# Side-chain replacements in a nanobody against a YCII-related protein

The target was a bacterial YCII-related domain-containing protein.

Target sequence: MKKQFVVFYFMKKEPEKIQKVVPSHVEYWKKRNLKKYMGGPFSDRSGGLITFEAENIEGATKIIMNDPFALENLIGNKWIKEWIVEHK

Starting nanobody, numbered sequentially along the chain: EVQLVESGGGLVQPGGSLRLSCAASDYLSNDWYVGWYRQAPGKGREFVAAIVGEDNTDYADSVKGRFTISRDNSKNTVYLQMNSLRAEDTAVYYCAAVYVYDINFDYWGQGTQVTVSS

The predicted pose of the binder on its target:
Amino acid sequence: MKKQFVVFYFMKKEPEKIQKVVPSHVEYWKKRNLKKYMGGPFSDRSGGLITFEAENIEGATKIIMNDPFALENLIGNKWIKEWIVEHK
Amino acid sequence: EVQLVESGGGLVQPGGSLRLSCAASDYLSNDWYVGWYRQAPGKGREFVAAIVGEDNTDYADSVKGRFTISRDNSKNTVYLQMNSLRAEDTAVYYCAAVYVYDINFDYWGQGTQVTVSS
Repeated sequence: MKKQFVVFYFMKKEPEKIQKVVPSHVEYWKKRNLKKYMGGPFSDRSGGLITFEAENIEGATKIIMNDPFALENLIGNKWIKEWIVEHK
Repeated sequence: EVQLVESGGGLVQPGGSLRLSCAASDYLSNDWYVGWYRQAPGKGREFVAAIVGEDNTDYADSVKGRFTISRDNSKNTVYLQMNSLRAEDTAVYYCAAVYVYDINFDYWGQGTQVTVSS
């Protein structure tokens, strides 16, 4: 049974490099086409929230560690939790 | 805090083989993600292979069938066996590790150079 994961993250203060990587980051999540995916930046663009289905925490970690933001070392802080959705 | 040291890089001819090692300073239990990444000059860093636990592996399409990631917990080391090497595999190879229940801290090695040249 697939599980829902949520990732909450904040970016490092490297706006020029971040802007260059944004297209790759967007394309990465689009191509994965994950079930129950929602994602986007916070309104001040300091970071963002991403949620999606994955088999387990190991699978979710693989997905996050391949995000271009993670590959380019542009994430300052990030957290992942399995989320039990009770109300929609 | 975890320190990672890559080794095993070098110069090799096309079609040759190398084995990279990623030695960790602390025990990495089966709840640790360990990945290999590479970066060629002037390019972004890209995923190569990863292992979580004993045999939960993943590979980039460009290396499937040629590269094998494995883990030896008795030596606290993750290996990348690279066969059928091509010029396009030329890069600095990095290992990275993160505990899956606290991904806030990811640890990276200094890198080891792999050069495939005739």

All structures and binding effects here are computational predictions, with no experimental measurements behind them.

## 1. V52I and N104R

In the nanobody's CDR2, V52 rested against target E58 and K62. N104, in CDR3, hydrogen-bonded to target N77 and to the backbone of K78.

The pair gave a predicted gain and became the working design. I52 kept valine's partners, while R104 held the backbone-to-backbone bond with K78 and lay against target W79. Framework W108 also reached target N73. The longer side chains may have covered more surface, though neither can be credited alone.

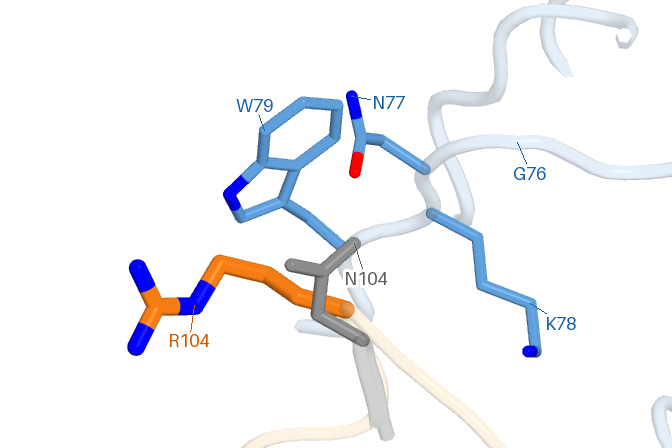
N104R beside target N77, K78 and W79, with the old side chain gray, the new one orange and target residues blue. These views use one predicted model apiece and draw its polar contacts as dashes; the text counts only contacts that most of the models share.

## 2. I103Y

CDR3's I103 nestled against target K78, W79 and I80, and its backbone hydrogen-bonded to K78.

Tyrosine brought a large predicted loss. It still touched K78 and I80, but the W79 contact and the hydrogen bond disappeared. The bulky ring probably pushed the loop away from this target strand.

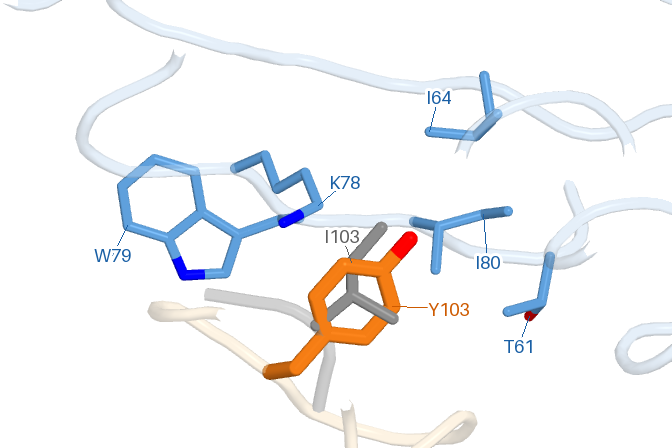
I103Y near target K78, W79 and I80.

## 3. Y33F and T57W

Y33, in CDR1, lay across T61, K62 and M65 on a target helix. The nanobody's T57, in CDR2, only grazed K62.

Together, the replacements produced a large predicted loss. F33 retained tyrosine's contacts, and W57 found no lasting partner. Framework Y37 gained a hydrogen bond to target N66, but W108 left target L71 and N73. Either the missing hydroxyl or the added bulk could have been responsible.

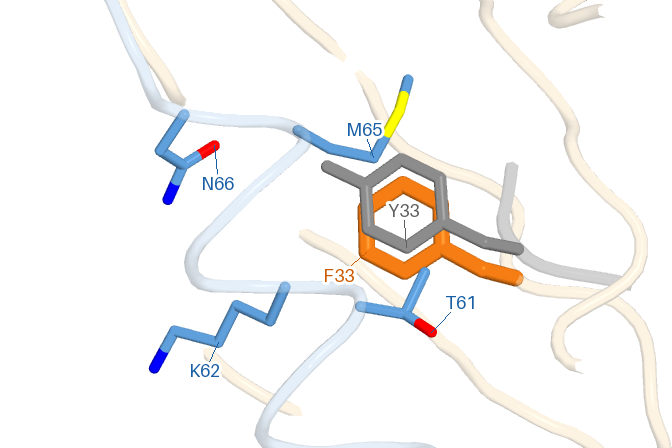
Y33F with target T61, K62, M65 and N66.

## 4. Y33W

This mutant changed only Y33, enlarging the ring that covered target T61, K62 and M65.

The predicted loss was large, and the model could not place the nanobody reliably. With no contacts to inspect, a poor fit of the wider ring against the helix remained only a guess.

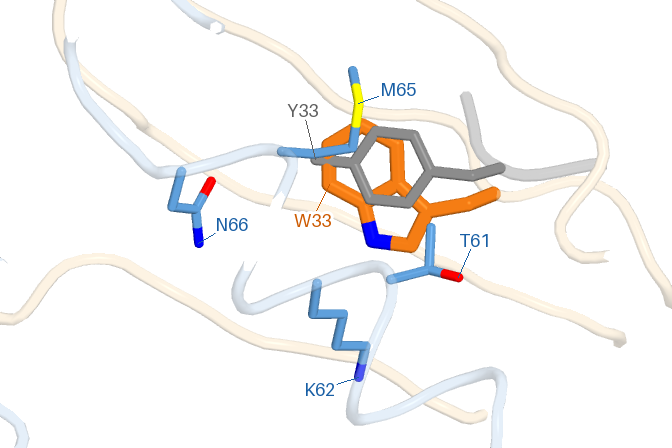
Y33W and target T61, K62, M65 and N66.

## 5. D106E

D106, in CDR3, touched target M65 and formed a salt bridge with target K78.

One extra methylene caused a large predicted loss. E106 kept the salt bridge but gave up M65, while R104 lost its backbone bond to K78 and W108 left target N73. Accommodating the longer acid probably shifted the loop, so charge alone was not enough.

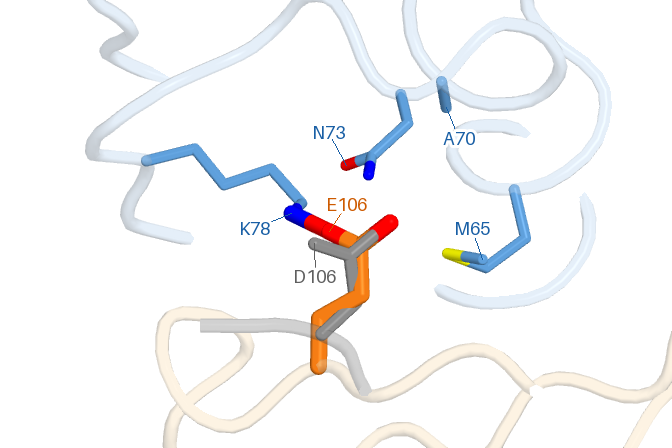
D106E among target M65, A70, N73 and K78.

## 6. N56Q and R104N

CDR2's N56 hydrogen-bonded to target K62. R104, returned here to asparagine, touched target W79 and paired with the K78 backbone.

The result was a large predicted loss. Q56 merely brushed target E58, and N104 bonded to the K78 backbone without the main-chain pairing or the W79 contact. The nanobody's D58 gained a salt bridge to K62, but I52 lost that lysine, Y37 its bond to target M65, and W108 its contact with target L71. Either replacement might have unsettled the fit.

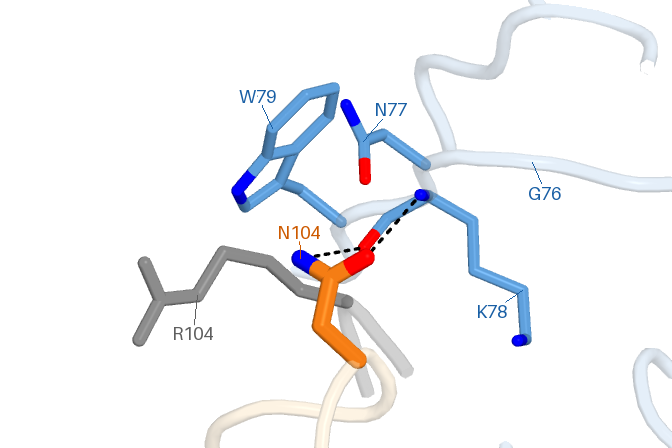
R104N alongside target N77, K78 and W79.

## 7. V100G

V100, in CDR3, sat against I57 and T61 on the target helix.

Removing its side chain led to a large predicted loss, with no trustworthy binding arrangement. Glycine offers little nonpolar surface and makes loops more flexible, and either effect may have mattered.

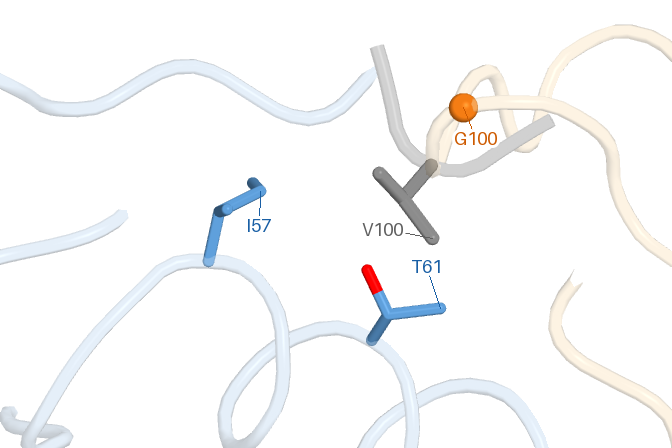
V100G next to target I57 and T61.

## 8. N56Q

This time N56, the hydrogen-bond partner of target K62, was replaced alone.

A large predicted loss followed. Q56 again lacked the bond and only skimmed target E58, suggesting that the shorter amide had the reach to suit this lysine. This replacement could by itself account for mutant 6, leaving the effect of R104N unresolved.

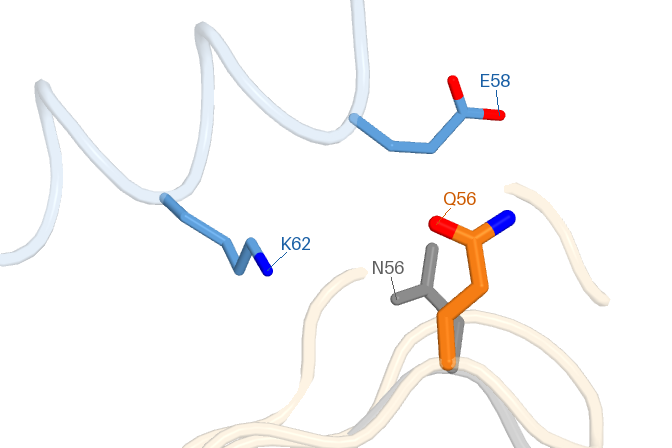
N56Q near target E58 and K62.

## 9. F105N

CDR3's F105 made only glancing contact with target G76 and N77.

Predicted binding was essentially unchanged, and the working design kept phenylalanine. N105 did form a hydrogen bond to N77, but such a bond may add little when water can satisfy the same groups.

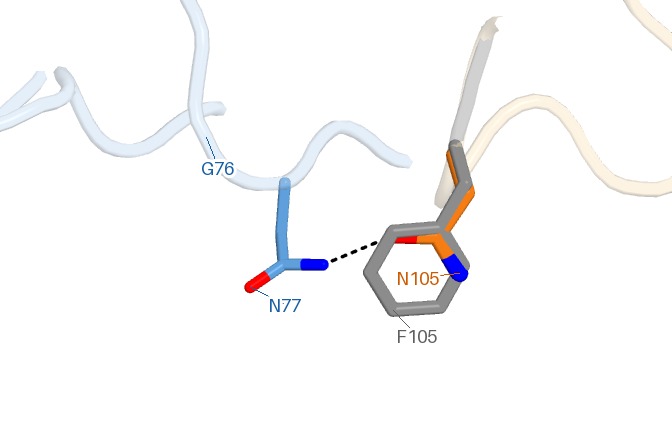
F105N beside target G76 and N77.

## 10. D106Q

Here a neutral amide replaced D106, the acid that touched target M65 and paired with K78.

This mutant showed a large predicted loss. Q106 kept M65, but the salt bridge became an ordinary hydrogen bond. I103 lost its backbone bond to K78, and framework R45 and W108 lost interactions with target L71. Taken with D106E, this suggested that the site favored a side chain both short and acidic.

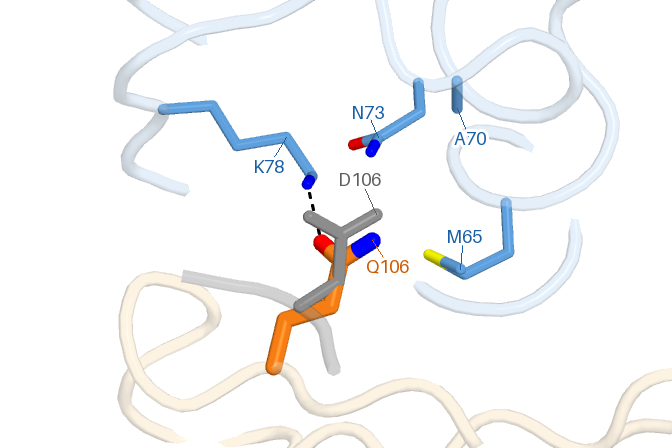
D106Q with target M65, A70, N73 and K78.

## 11. D58S and V100H

The nanobody's D58, in CDR2, leaned on target K62, while V100 covered target I57 and T61.

The combination came out as a large predicted loss. S58 hardly reached K62, although H100 kept valine's partners and added target E58. Removing an acid beside lysine could have been costly, as could pressing a polar ring against isoleucine; the two were not separated.

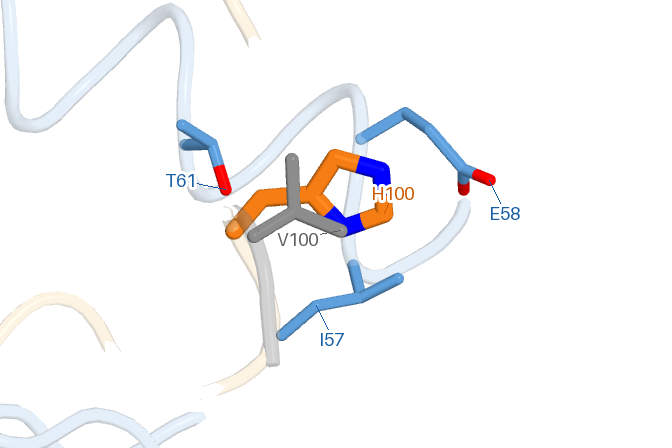
V100H against target I57, E58 and T61.

## 12. V100A

This replacement trimmed V100, the neighbor of target I57 and T61, to a methyl group.

It incurred a large predicted loss. A100 made only faint contact with target I57, T61 and I80, and both R45 and W108 came away from target L71. As with glycine, the side chain was probably too small to seat the loop on the helix.

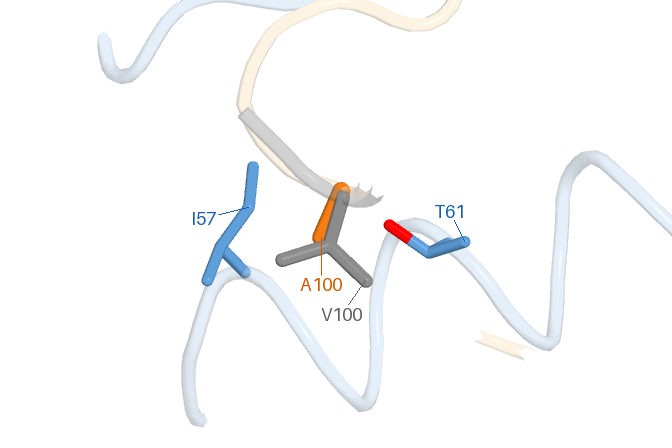
V100A near target I57 and T61.

## 13. Y99N, V100I and D102N

All three replacements fell in CDR3. Y99 and D102 had no persistent target partners, whereas V100 contacted target I57 and T61.

A predicted gain made this the working design. I100 kept both contacts and extended to target E58, while neither asparagine engaged the target. The nanobody's D31 also no longer sat near the like-charged E58, though that had happened in mutants 2 and 11 too. Fuller nonpolar packing by I100 was a plausible explanation, but the asparagines could have helped through loop shape or charge.

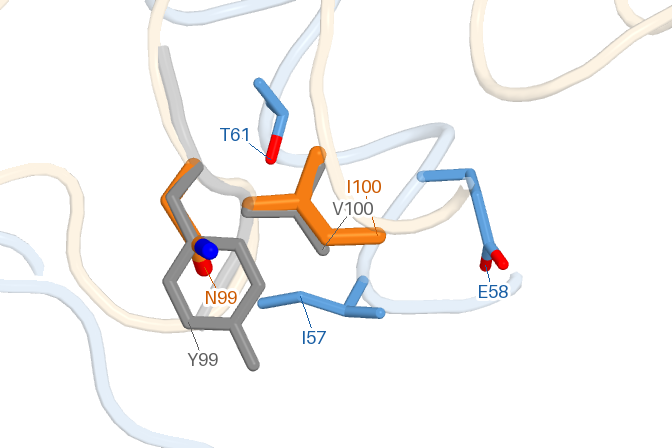
V100I and Y99N, shown with target I57, E58 and T61.

## 14. I103A

I103, which had lain against target K78, W79 and I80 with a backbone bond to K78, was shortened to alanine.

The smaller residue delivered a predicted gain and joined the working design. A103 retained the hydrogen bond and the I80 contact but shed the other packing, and R45 lost its bond to the target L71 backbone. Fewer contacts do not explain an improvement. Given the tyrosine result, a small side chain may simply have let the backbone settle more comfortably.

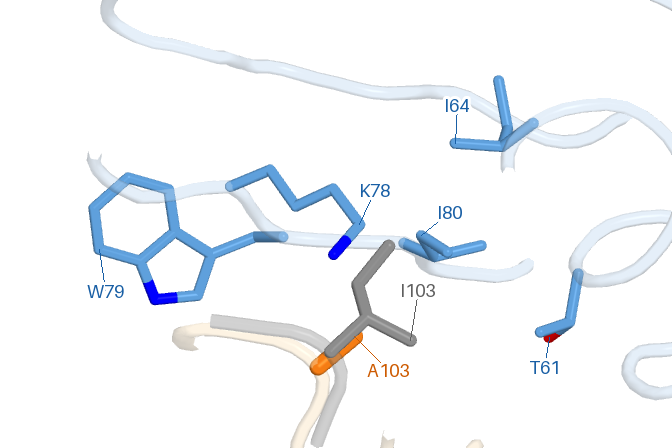
I103A beside target K78, W79 and I80.

## 15. R104Q

In the working design, R104 lay along target N77 and W79 and paired backbone-to-backbone with K78.

Glutamine gave neither a predicted gain nor a loss, so arginine stayed. Q104 preserved all these interactions, suggesting that the positive charge was dispensable.

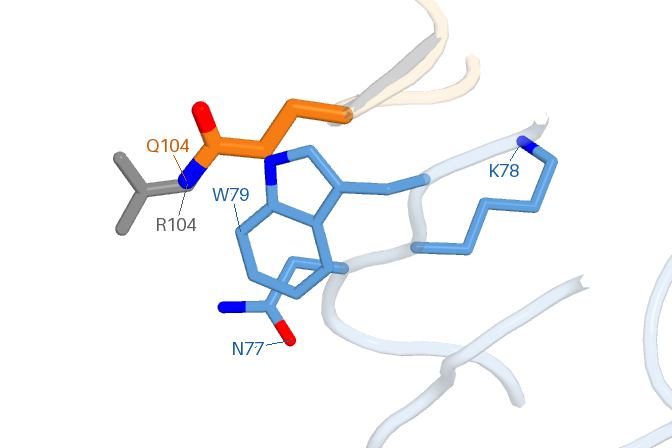
R104Q with target N77, K78 and W79.

## 16. Y101W and R104P

CDR3's Y101 touched target I57, while R104 met target N77, K78 and W79.

The two replacements yielded a predicted loss. Both new residues kept their predecessors' contacts, but A103 lost its bond to K78 and its contact with target I80. Proline's rigidity may have distorted the neighboring backbone, although the larger ring at 101 could also have moved the loop.

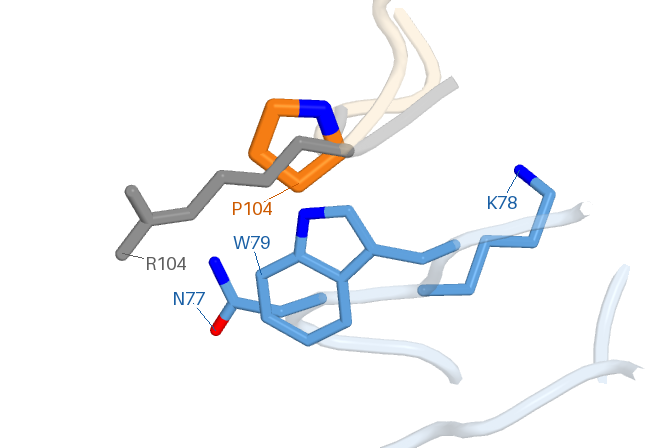
R104P alongside target N77, K78 and W79.

## The resulting design

Mutant 14 was the best overall, carrying V52I, Y99N, V100I, D102N, I103A and N104R. It showed a large predicted gain over the starting nanobody, with a confidently modelled interface.

Final sequence: EVQLVESGGGLVQPGGSLRLSCAASDYLSNDWYVGWYRQAPGKGREFVAAIIGEDNTDYADSVKGRFTISRDNSKNTVYLQMNSLRAEDTAVYYCAAVNIYNARFDYWGQGTQVTVSS

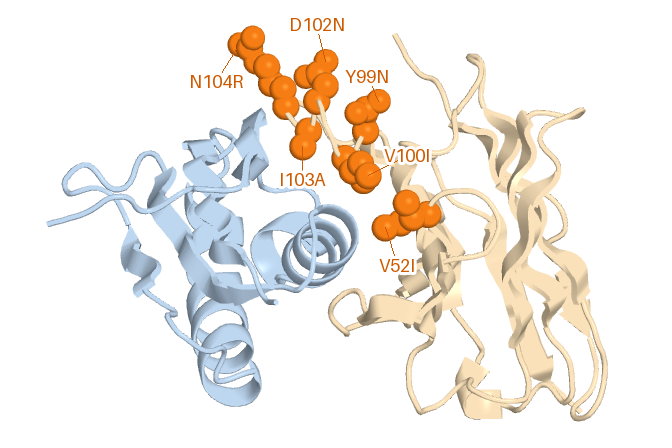
The final complex, with the target pale blue, the nanobody pale orange and side chains that differ from the start as orange spheres.

## What this target wants from a binder

Along the target helix bearing I57, T61, K62 and M65, the predictions favored a branched nonpolar side chain at nanobody position 100, tyrosine at 33 and asparagine at 56 to bond with K62. Nanobody I52, D58, V98 and Y101 completed this surface, while framework Y37, R45, F47 and W108 met the target between M65 and N73.

At the target's N77–I80 strand, they favored backbone hydrogen bonds to K78 from positions 103 and 104, with a small residue at 103 and aspartate at 106 for the salt bridge. Arginine and glutamine served about equally at 104, as did phenylalanine and asparagine at 105.

The predictions argued against shrinking position 100, putting tyrosine at 103 or tryptophan at 33, and lengthening the side chain at 56 or 106, even with a chemically similar residue.